Side-chain substitutions in a nanobody designed against a primase-like DNA-binding domain

The target was a primase-like DNA-binding domain-containing protein from Bacillota, possibly just one domain of it: MTLPDSVKTATEAYKRDSDKIALFFEDALEESPNSEVRTSEVYARYQRWCSANGCYSENARNFKQALTAIARVERKRPRSGGGMTTMLIGYKLTEEEFLLI

The starting binder was a nanobody of 118 residues: QVQLVETGGGLVQPGGSLKLSCAASGSISSIDEMGWYRQAPGKQRELVATMVLNRPSISEDSVKGRFTISRDNAKNTVYLQMNSLKPEDTAVYYCNAADLLEDDLDYWGQGTQVTVSS

Predicted structure:
């Protein structure tokens, strides 16, 4: 668990964003001890999820705080290959339904 | 844009210590991670330590217990304290800064030479 932020002030906007992000995590993330996923990929999924639910994703700061609160985040070379990037450890994204027209 | 300036490198005898500094300036509100990499001659660049939202992580087993990463938020500076230095720690040390969520926002310093030699 990270150290507490220096000061957090509860507001209606912050609370709504936190609730929305928690719903997204429940919907899109699955705990999997041997898994890892790019944080950029999780955020891109969140942006699509927000768009599909008619809401905004402008609160990247809140998303970053929420993401690092649920899991360890490491800058490493992914097991799937590629260059150094930031990985969420111990989680995987659930399968996403794509809209086909 | 973000600029990174490394300082603190130099020549030191085995067993000695150095403290590297990396100061960030510019559009630093987009920076969530800062870290230290090193590259020895003829080898690939390797991750040494990172600081993600003020949480440190040491990646190399060979430096665990000898190196410590820390941050001064007021100065937007991360430090690498290197103790008990060995000749195999000889490398150019690079500072890296990145956005937690954007793969394309990845910044590098010019590097600072650390040489450990008797």
């Amino acid at each position: 668990m990270t150290l507490p932020d220096s000061v957090k002030t509860a507001t209606e906007a912050y609370k709504r964003d936190s609730d929305k992000i928690a719903l997204f995590f429940e919907d899109a993330l699955e705990e999997s001890p041997n898994s890892e996923v790019r944080t950029s990929e999780v955020y891109a999924r969140y942006q699509r999820w927000c768009s599909a639910n008619g809401c905004y994703s402008e609160n990247a700061r809140n998303f970053k705080q929420a993401l690092t609160a649920i899991a360890r985040v490491e800058r490493k070379r992914p097991r799937s290959g590629g260059g150094m990037t930031t990985m969420l450890i111990g989680y995987k994204l659930t399968e996403e339904e794509f809209l086909l027209i | 844009q973000v600029q990174l300036v490394e300082t603190g490198g130099g020549l030191v005898q085995p067993g000695g210590s150095l403290k590297l500094s990396c100061a960030a300036s510019g559009s630093i509100s987009s920076i969530d991670e800062m870290g230290w990499y090193r590259q020895a001659p003829g080898k690939q660049r390797e991750l040494v330590a990172t600081m993600v939202l003020n949480r440190p992580s040491i990646s190399e087993d060979s430096v665990k217990g000898r190196f410590t990463i820390s941050r001064d938020n007021a100065k937007n500076t991360v430090y690498l304290q290197m103790n008990s230095l060995k000749p195999e720690d000889t490398a150019v040390y690079y500072c890296n800064a990145a956005d937690l969520l954007e793969d394309d926002l990845d910044y590098w310093g010019q590097g600072t030479q650390v040489t450990v030699s008797s």

The site on the target combined helical residues, including T39, S40, Y43, F63, K64 and T68, with strand residues, including R38, V73, R75, T85 and T86, and the loop residue M84. The nanobody met it with all three CDR loops and part of its framework, bringing acidic side chains to K64 and R75 and leucines to the helices. Residues are numbered sequentially along each chain, without an antibody numbering scheme.

All structures and binding effects here were computed, and only experiments could confirm them. Every substitution was made in the nanobody, and each mutant was built from and compared with the template, meaning the best design up to that point.

1. We begin in CDR2 with V52→I, where the valine rested against the target's V73. The mutant scored above the starting design and became the template. Isoleucine kept V73 and also reached E74, while in the nanobody framework L47 gained contact with the target's R75 and Y37 lost contact with M84. The extra carbon probably let the side chain cover more of this strand.

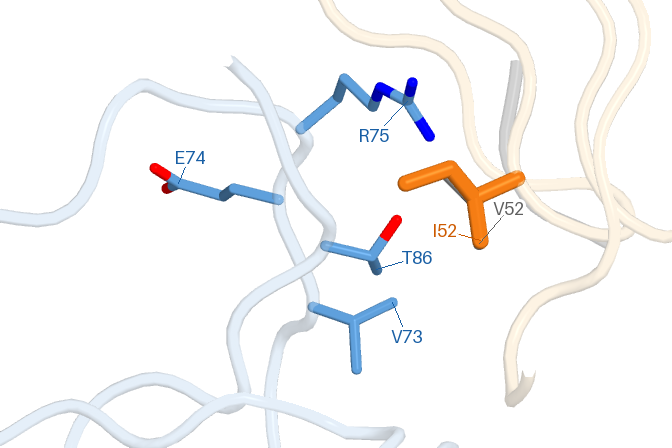
V52→I is shown near V73, E74, R75 and T86, with the old side chain in gray, the new one in orange and target residues in blue. In every panel, a dashed line is a polar contact in that particular model; some don't hold up in repeat predictions, and the text doesn't count them.

2. D103→F replaced a CDR3 aspartate that hydrogen-bonded to the target's S40 and T85. Predicted binding was reduced. The phenylalanine only grazed those two residues. An aromatic ring cannot stand in for a carboxylate as a partner for hydroxyl groups, which likely explains the loss.

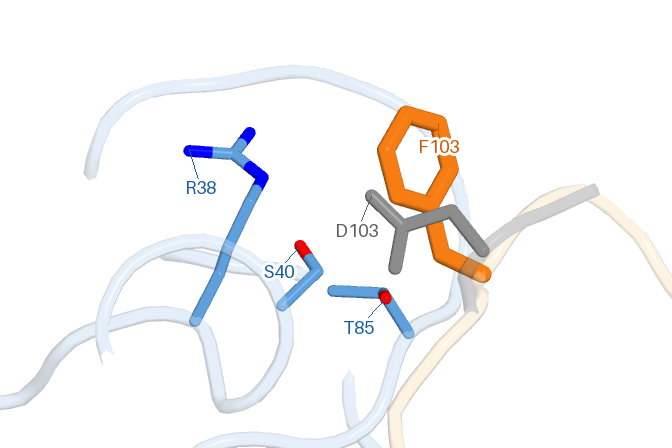
D103→F is shown with target residues R38, S40 and T85.

3. Next came I52→V with E102→R. The isoleucine touched the target's V73 and E74, whereas the CDR3 glutamate had no consistent partner. This mutant scored below the template. Valine hardly reached V73, arginine found no lasting contact, and several contacts around R75 and T86 rearranged. Undoing the first substitution was a plausible cause, though the charge reversal may also have mattered.

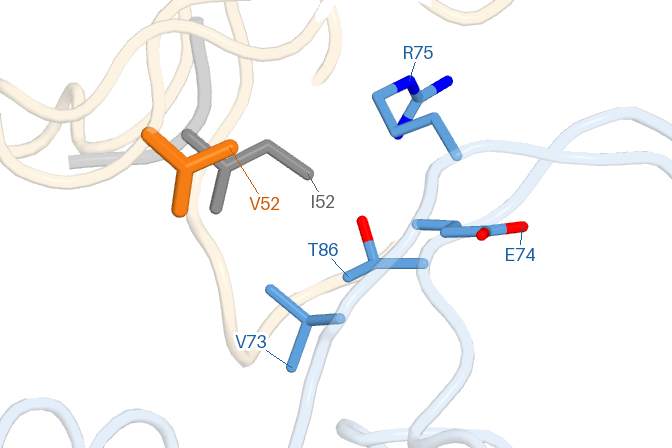
I52→V is shown with target residues V73, E74, R75 and T86.

4. L101→S changed the CDR3 leucine that lay against the target's Y43, F63 and K64. Predicted binding was far weaker, and the nanobody could no longer be placed reliably on the target. Serine is too small and polar to cover two aromatic rings and the hydrocarbon stem of a lysine, so the leucine was probably an anchor for the complex.

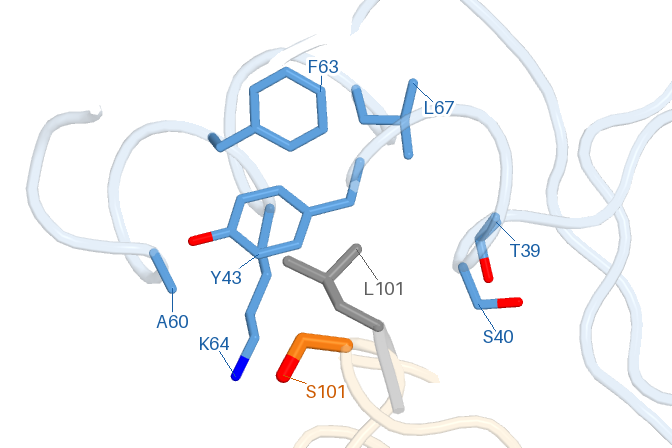
L101→S is laid onto the earlier design's pose, near target residues T39, Y43, F63 and K64.

5. Its neighbor was changed by L100→M. This leucine contacted the target's K64 and T86, and its backbone hydrogen-bonded to T39. Predicted binding was improved, and the mutant became the template. Methionine kept the same partners, and the nanobody's S30 gained a backbone hydrogen bond with K64. A flexible, unbranched side chain may have fitted more easily, although the contacts did not establish this.

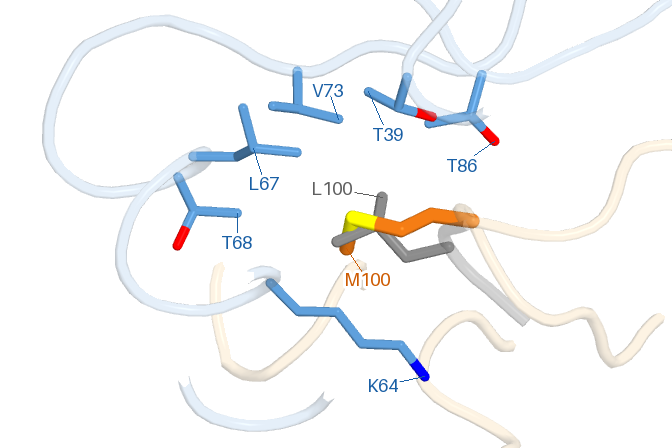
L100→M is shown with target residues including T39, K64 and T86.

6. D32→T and E33→L altered two acidic residues in CDR1. In the template, D32 formed a salt bridge with the target's K64, and E33 formed one with R75 while hydrogen-bonding to T86. The pair scored far below the template. Threonine still touched K64 and leucine touched R75, but both salt bridges and the hydrogen bond were gone. Mere contact apparently could not replace charge pairing, though the loss could not be divided between the substitutions.

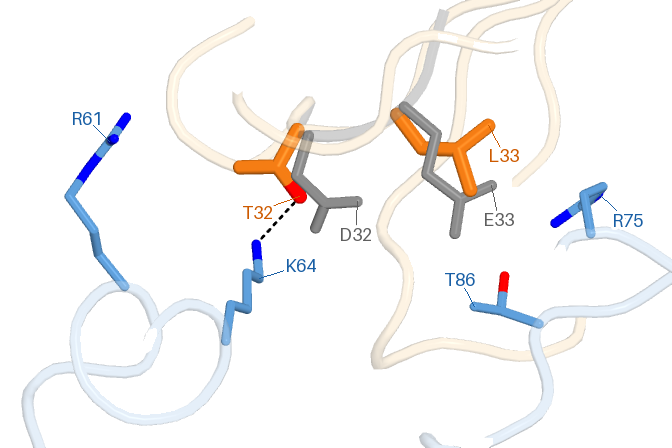
D32→T and E33→L are shown with target residues R61, K64, R75 and T86.

7. In CDR3, E102→D was combined with L105→A. The glutamate only brushed the target's S40, and the leucine had no persistent contact. Predicted binding was stronger, so both substitutions entered the template. Neither new side chain gained a partner, but elsewhere M100 formed a backbone-to-backbone hydrogen bond with the target's S40, N96 hydrogen-bonded to R75, and Y37 regained M84. The shorter side chains may have helped the loop settle, but neither could be credited individually.

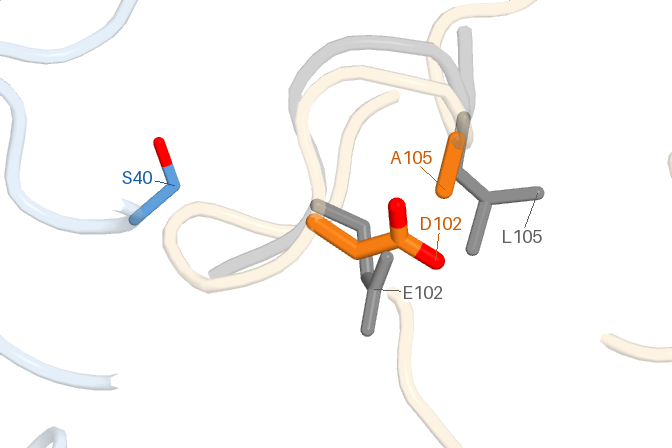
E102→D and L105→A are shown with the target's S40.

8. D99→P and L101→Y were made together. The aspartate formed a salt bridge with the target's K64, and the leucine nestled among Y43, A60, F63 and K64. Predicted binding was greatly reduced, with no dependable placement of the nanobody. Proline removes the charge and constrains the backbone, while tyrosine may have been too bulky for the leucine's place. Either could have been responsible.

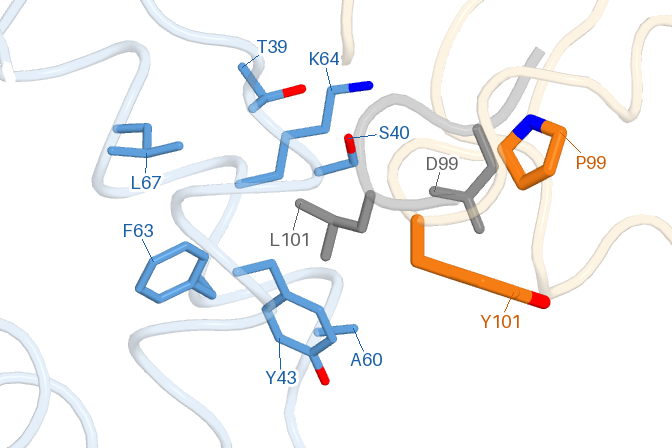
D99→P and L101→Y are shown with target residues including Y43, A60, F63 and K64.

9. We then had M100→S with D103→Q. Methionine contacted the target's K64 and T86, with backbone hydrogen bonds to T39 and S40. Aspartate hydrogen-bonded to S40 and T85 and by now also formed a salt bridge with R38. The mutant scored well below the template. Serine retained T39 and T86 but lost K64 and S40, and glutamine made only glancing contact with the aspartate's partners. Lost nonpolar surface and lost charge may both have contributed.

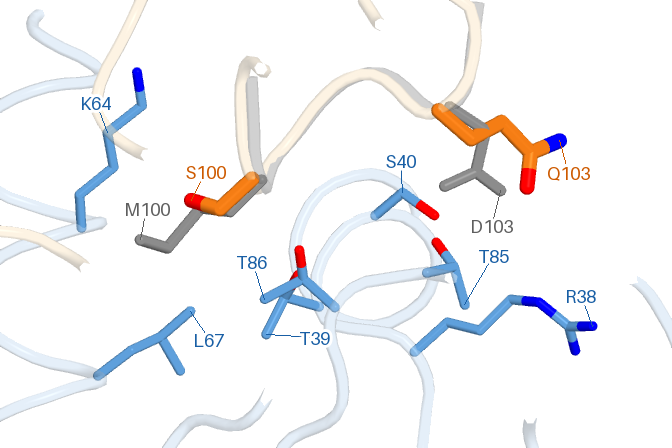
M100→S and D103→Q are shown with target residues including R38, S40, K64, T85 and T86.

10. S30→G accompanied M100→I. The CDR1 serine had a backbone hydrogen bond with the target's K64, and the methionine touched T39, S40, K64 and T86. Predicted binding was weaker. Glycine preserved its bond, but isoleucine lost the backbone link to S40. Although L101 gained contact with T39, E33 lost its bonds to R75 and T86. Branching close to the backbone at position 100 may have shifted the fit, though added flexibility from glycine could not be excluded.

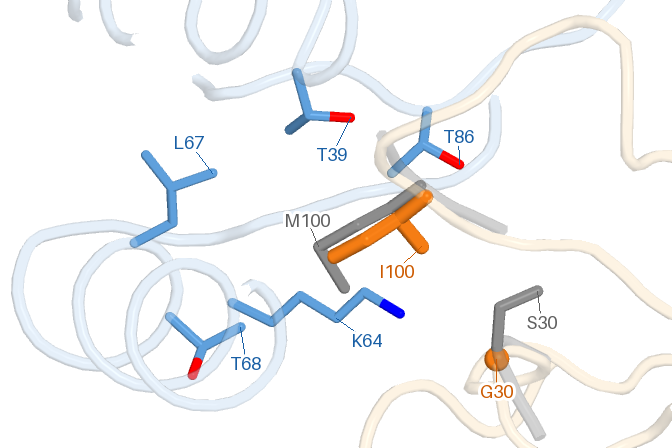
S30→G and M100→I are shown with target residues including T39, K64 and T86.

11. M100→N and L101→N changed adjacent CDR3 residues, one contacting the target's T39, S40, K64 and T86, the other Y43, A60, F63 and K64. Predicted binding was much weaker, and no convincing arrangement of the complex emerged. Polar amides probably suited this greasy surface poorly. That agreed with the serine result at 101, although neither asparagine was tested alone.

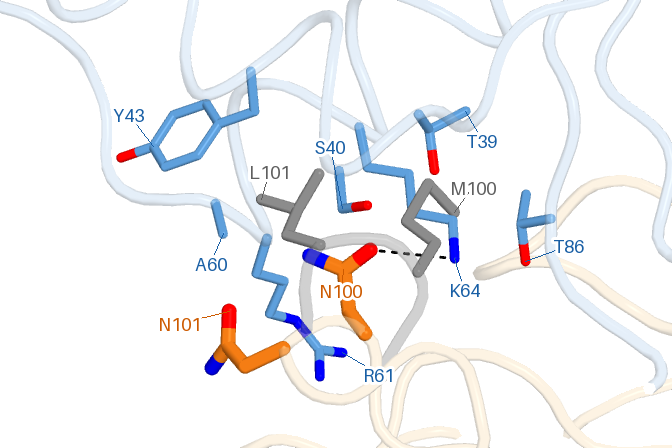
M100→N and L101→N are shown with target residues including T39, Y43, A60, K64 and T86.

12. S30→N returned to the serine whose backbone hydrogen-bonded with the target's K64. Predicted binding was essentially unchanged, and the template stayed. Asparagine made the same bond, as one might expect when the main chain supplies the interaction.

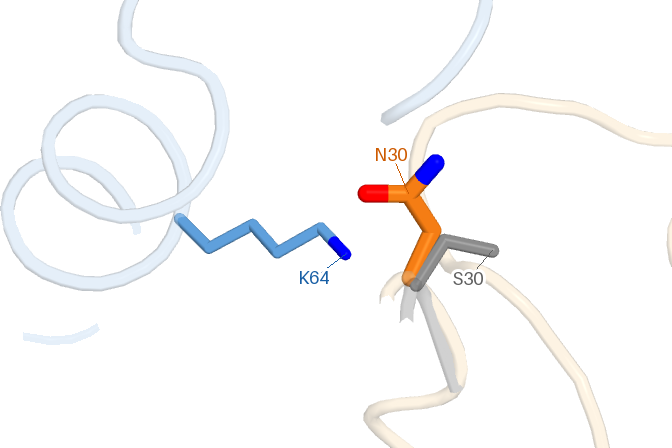
S30→N is shown beside the target's K64.

13. I52→D was paired with D103→Y. The isoleucine lay against the target's V73 and E74, while the aspartate engaged R38, S40 and T85. This mutant scored far below the template and could not be positioned with confidence. One substitution would put a negative charge beside a valine and a glutamate, and the other would remove a charge from an arginine and two hydroxyls. Both looked like mismatches, but their shares were unknown.

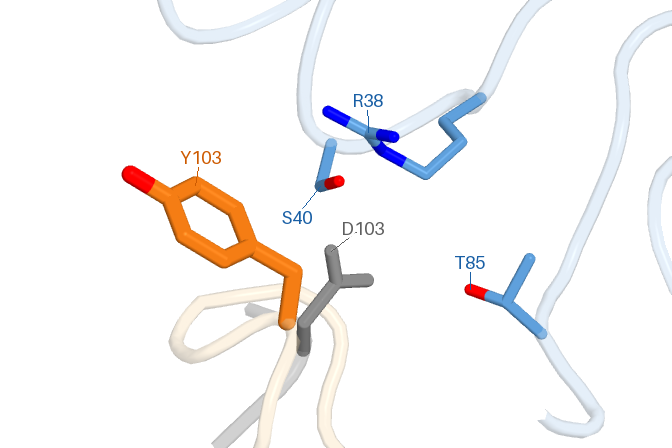
D103→Y is laid onto the earlier design's pose, near target residues R38, S40 and T85.

14. With S30→T, the contact in question was again the backbone hydrogen bond with the target's K64. The mutant scored about level with the template and was not adopted. The bond persisted, and the added methyl group apparently found nothing useful to touch.

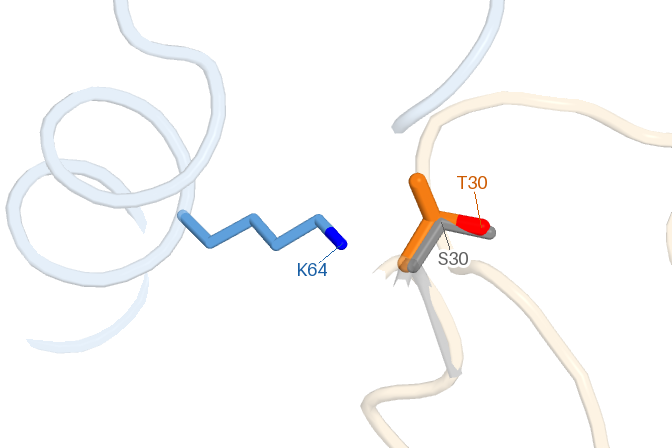
S30→T is shown beside the target's K64.

15. E33→V was combined with M100→I. The glutamate engaged the target's R75 and T86, and the methionine T39, S40, K64 and T86. Predicted binding was reduced. Valine touched R75 but had no salt bridge and no contact with T86, and isoleucine again lacked the S40 bond. Hydrogen bonds from the nanobody's Y37 to R75 and from its R55 to the T68 backbone also disappeared. A thinner polar network was a likely cause, to which either substitution could have contributed.

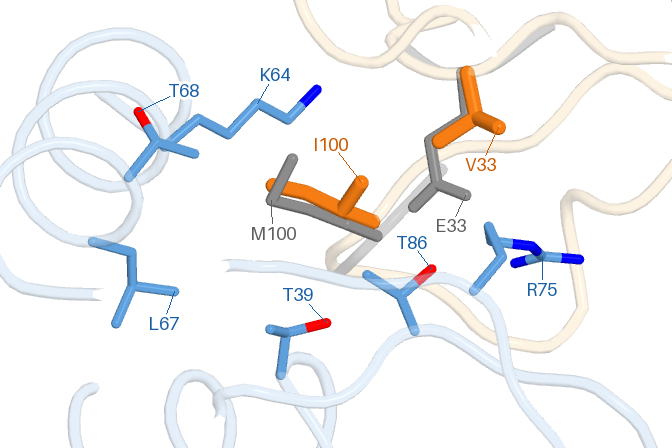
E33→V and M100→I are shown with target residues including T39, K64, R75 and T86.

16. S30→D placed an acid where serine's backbone hydrogen-bonded with the target's K64. Predicted binding stayed about the same, and the template was retained. Aspartate kept the bond but formed no salt bridge, suggesting that a charge near a lysine helps little unless it is positioned to pair with it.

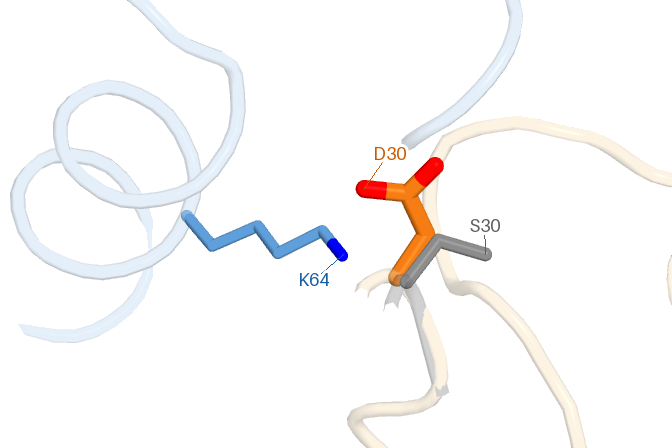
S30→D is shown beside the target's K64.

The best design was mutant 7, carrying V52→I, L100→M, E102→D and L105→A. It scored far above the start, and its interface was predicted with confidence. Its sequence was: QVQLVETGGGLVQPGGSLKLSCAASGSISSIDEMGWYRQAPGKQRELVATMILNRPSISEDSVKGRFTISRDNAKNTVYLQMNSLKPEDTAVYYCNAADMLDDDADYWGQGTQVTVSS

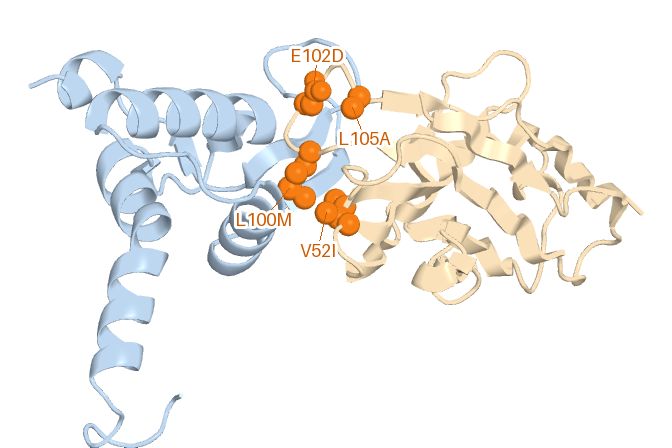
The final complex is shown with the target in pale blue, the nanobody in pale orange and the side chains that differ from the start as orange spheres.

So what did this target want? The predictions favored a nonpolar core: leucine at nanobody position 101 against the target's Y43, A60, F63 and K64, methionine at 100 against K64 and T86, and isoleucine at 52 against V73 and E74. Around it they favored acids facing the target's basic residues, with D32 and D99 at K64, E33 and D106 at R75, and D103 at R38, S40 and T85. Of those acids, only D103 was tested alone, and D106 was never varied.

Position 30 worked through its backbone and accepted serine, asparagine, threonine or aspartate, while the shorter D102 and A105 were favored as a pair despite little direct contact. The predictions argued against small polar residues in the core, most clearly at 101, against aromatic rings at 103, and against trading salt-bridging acids for neutral side chains.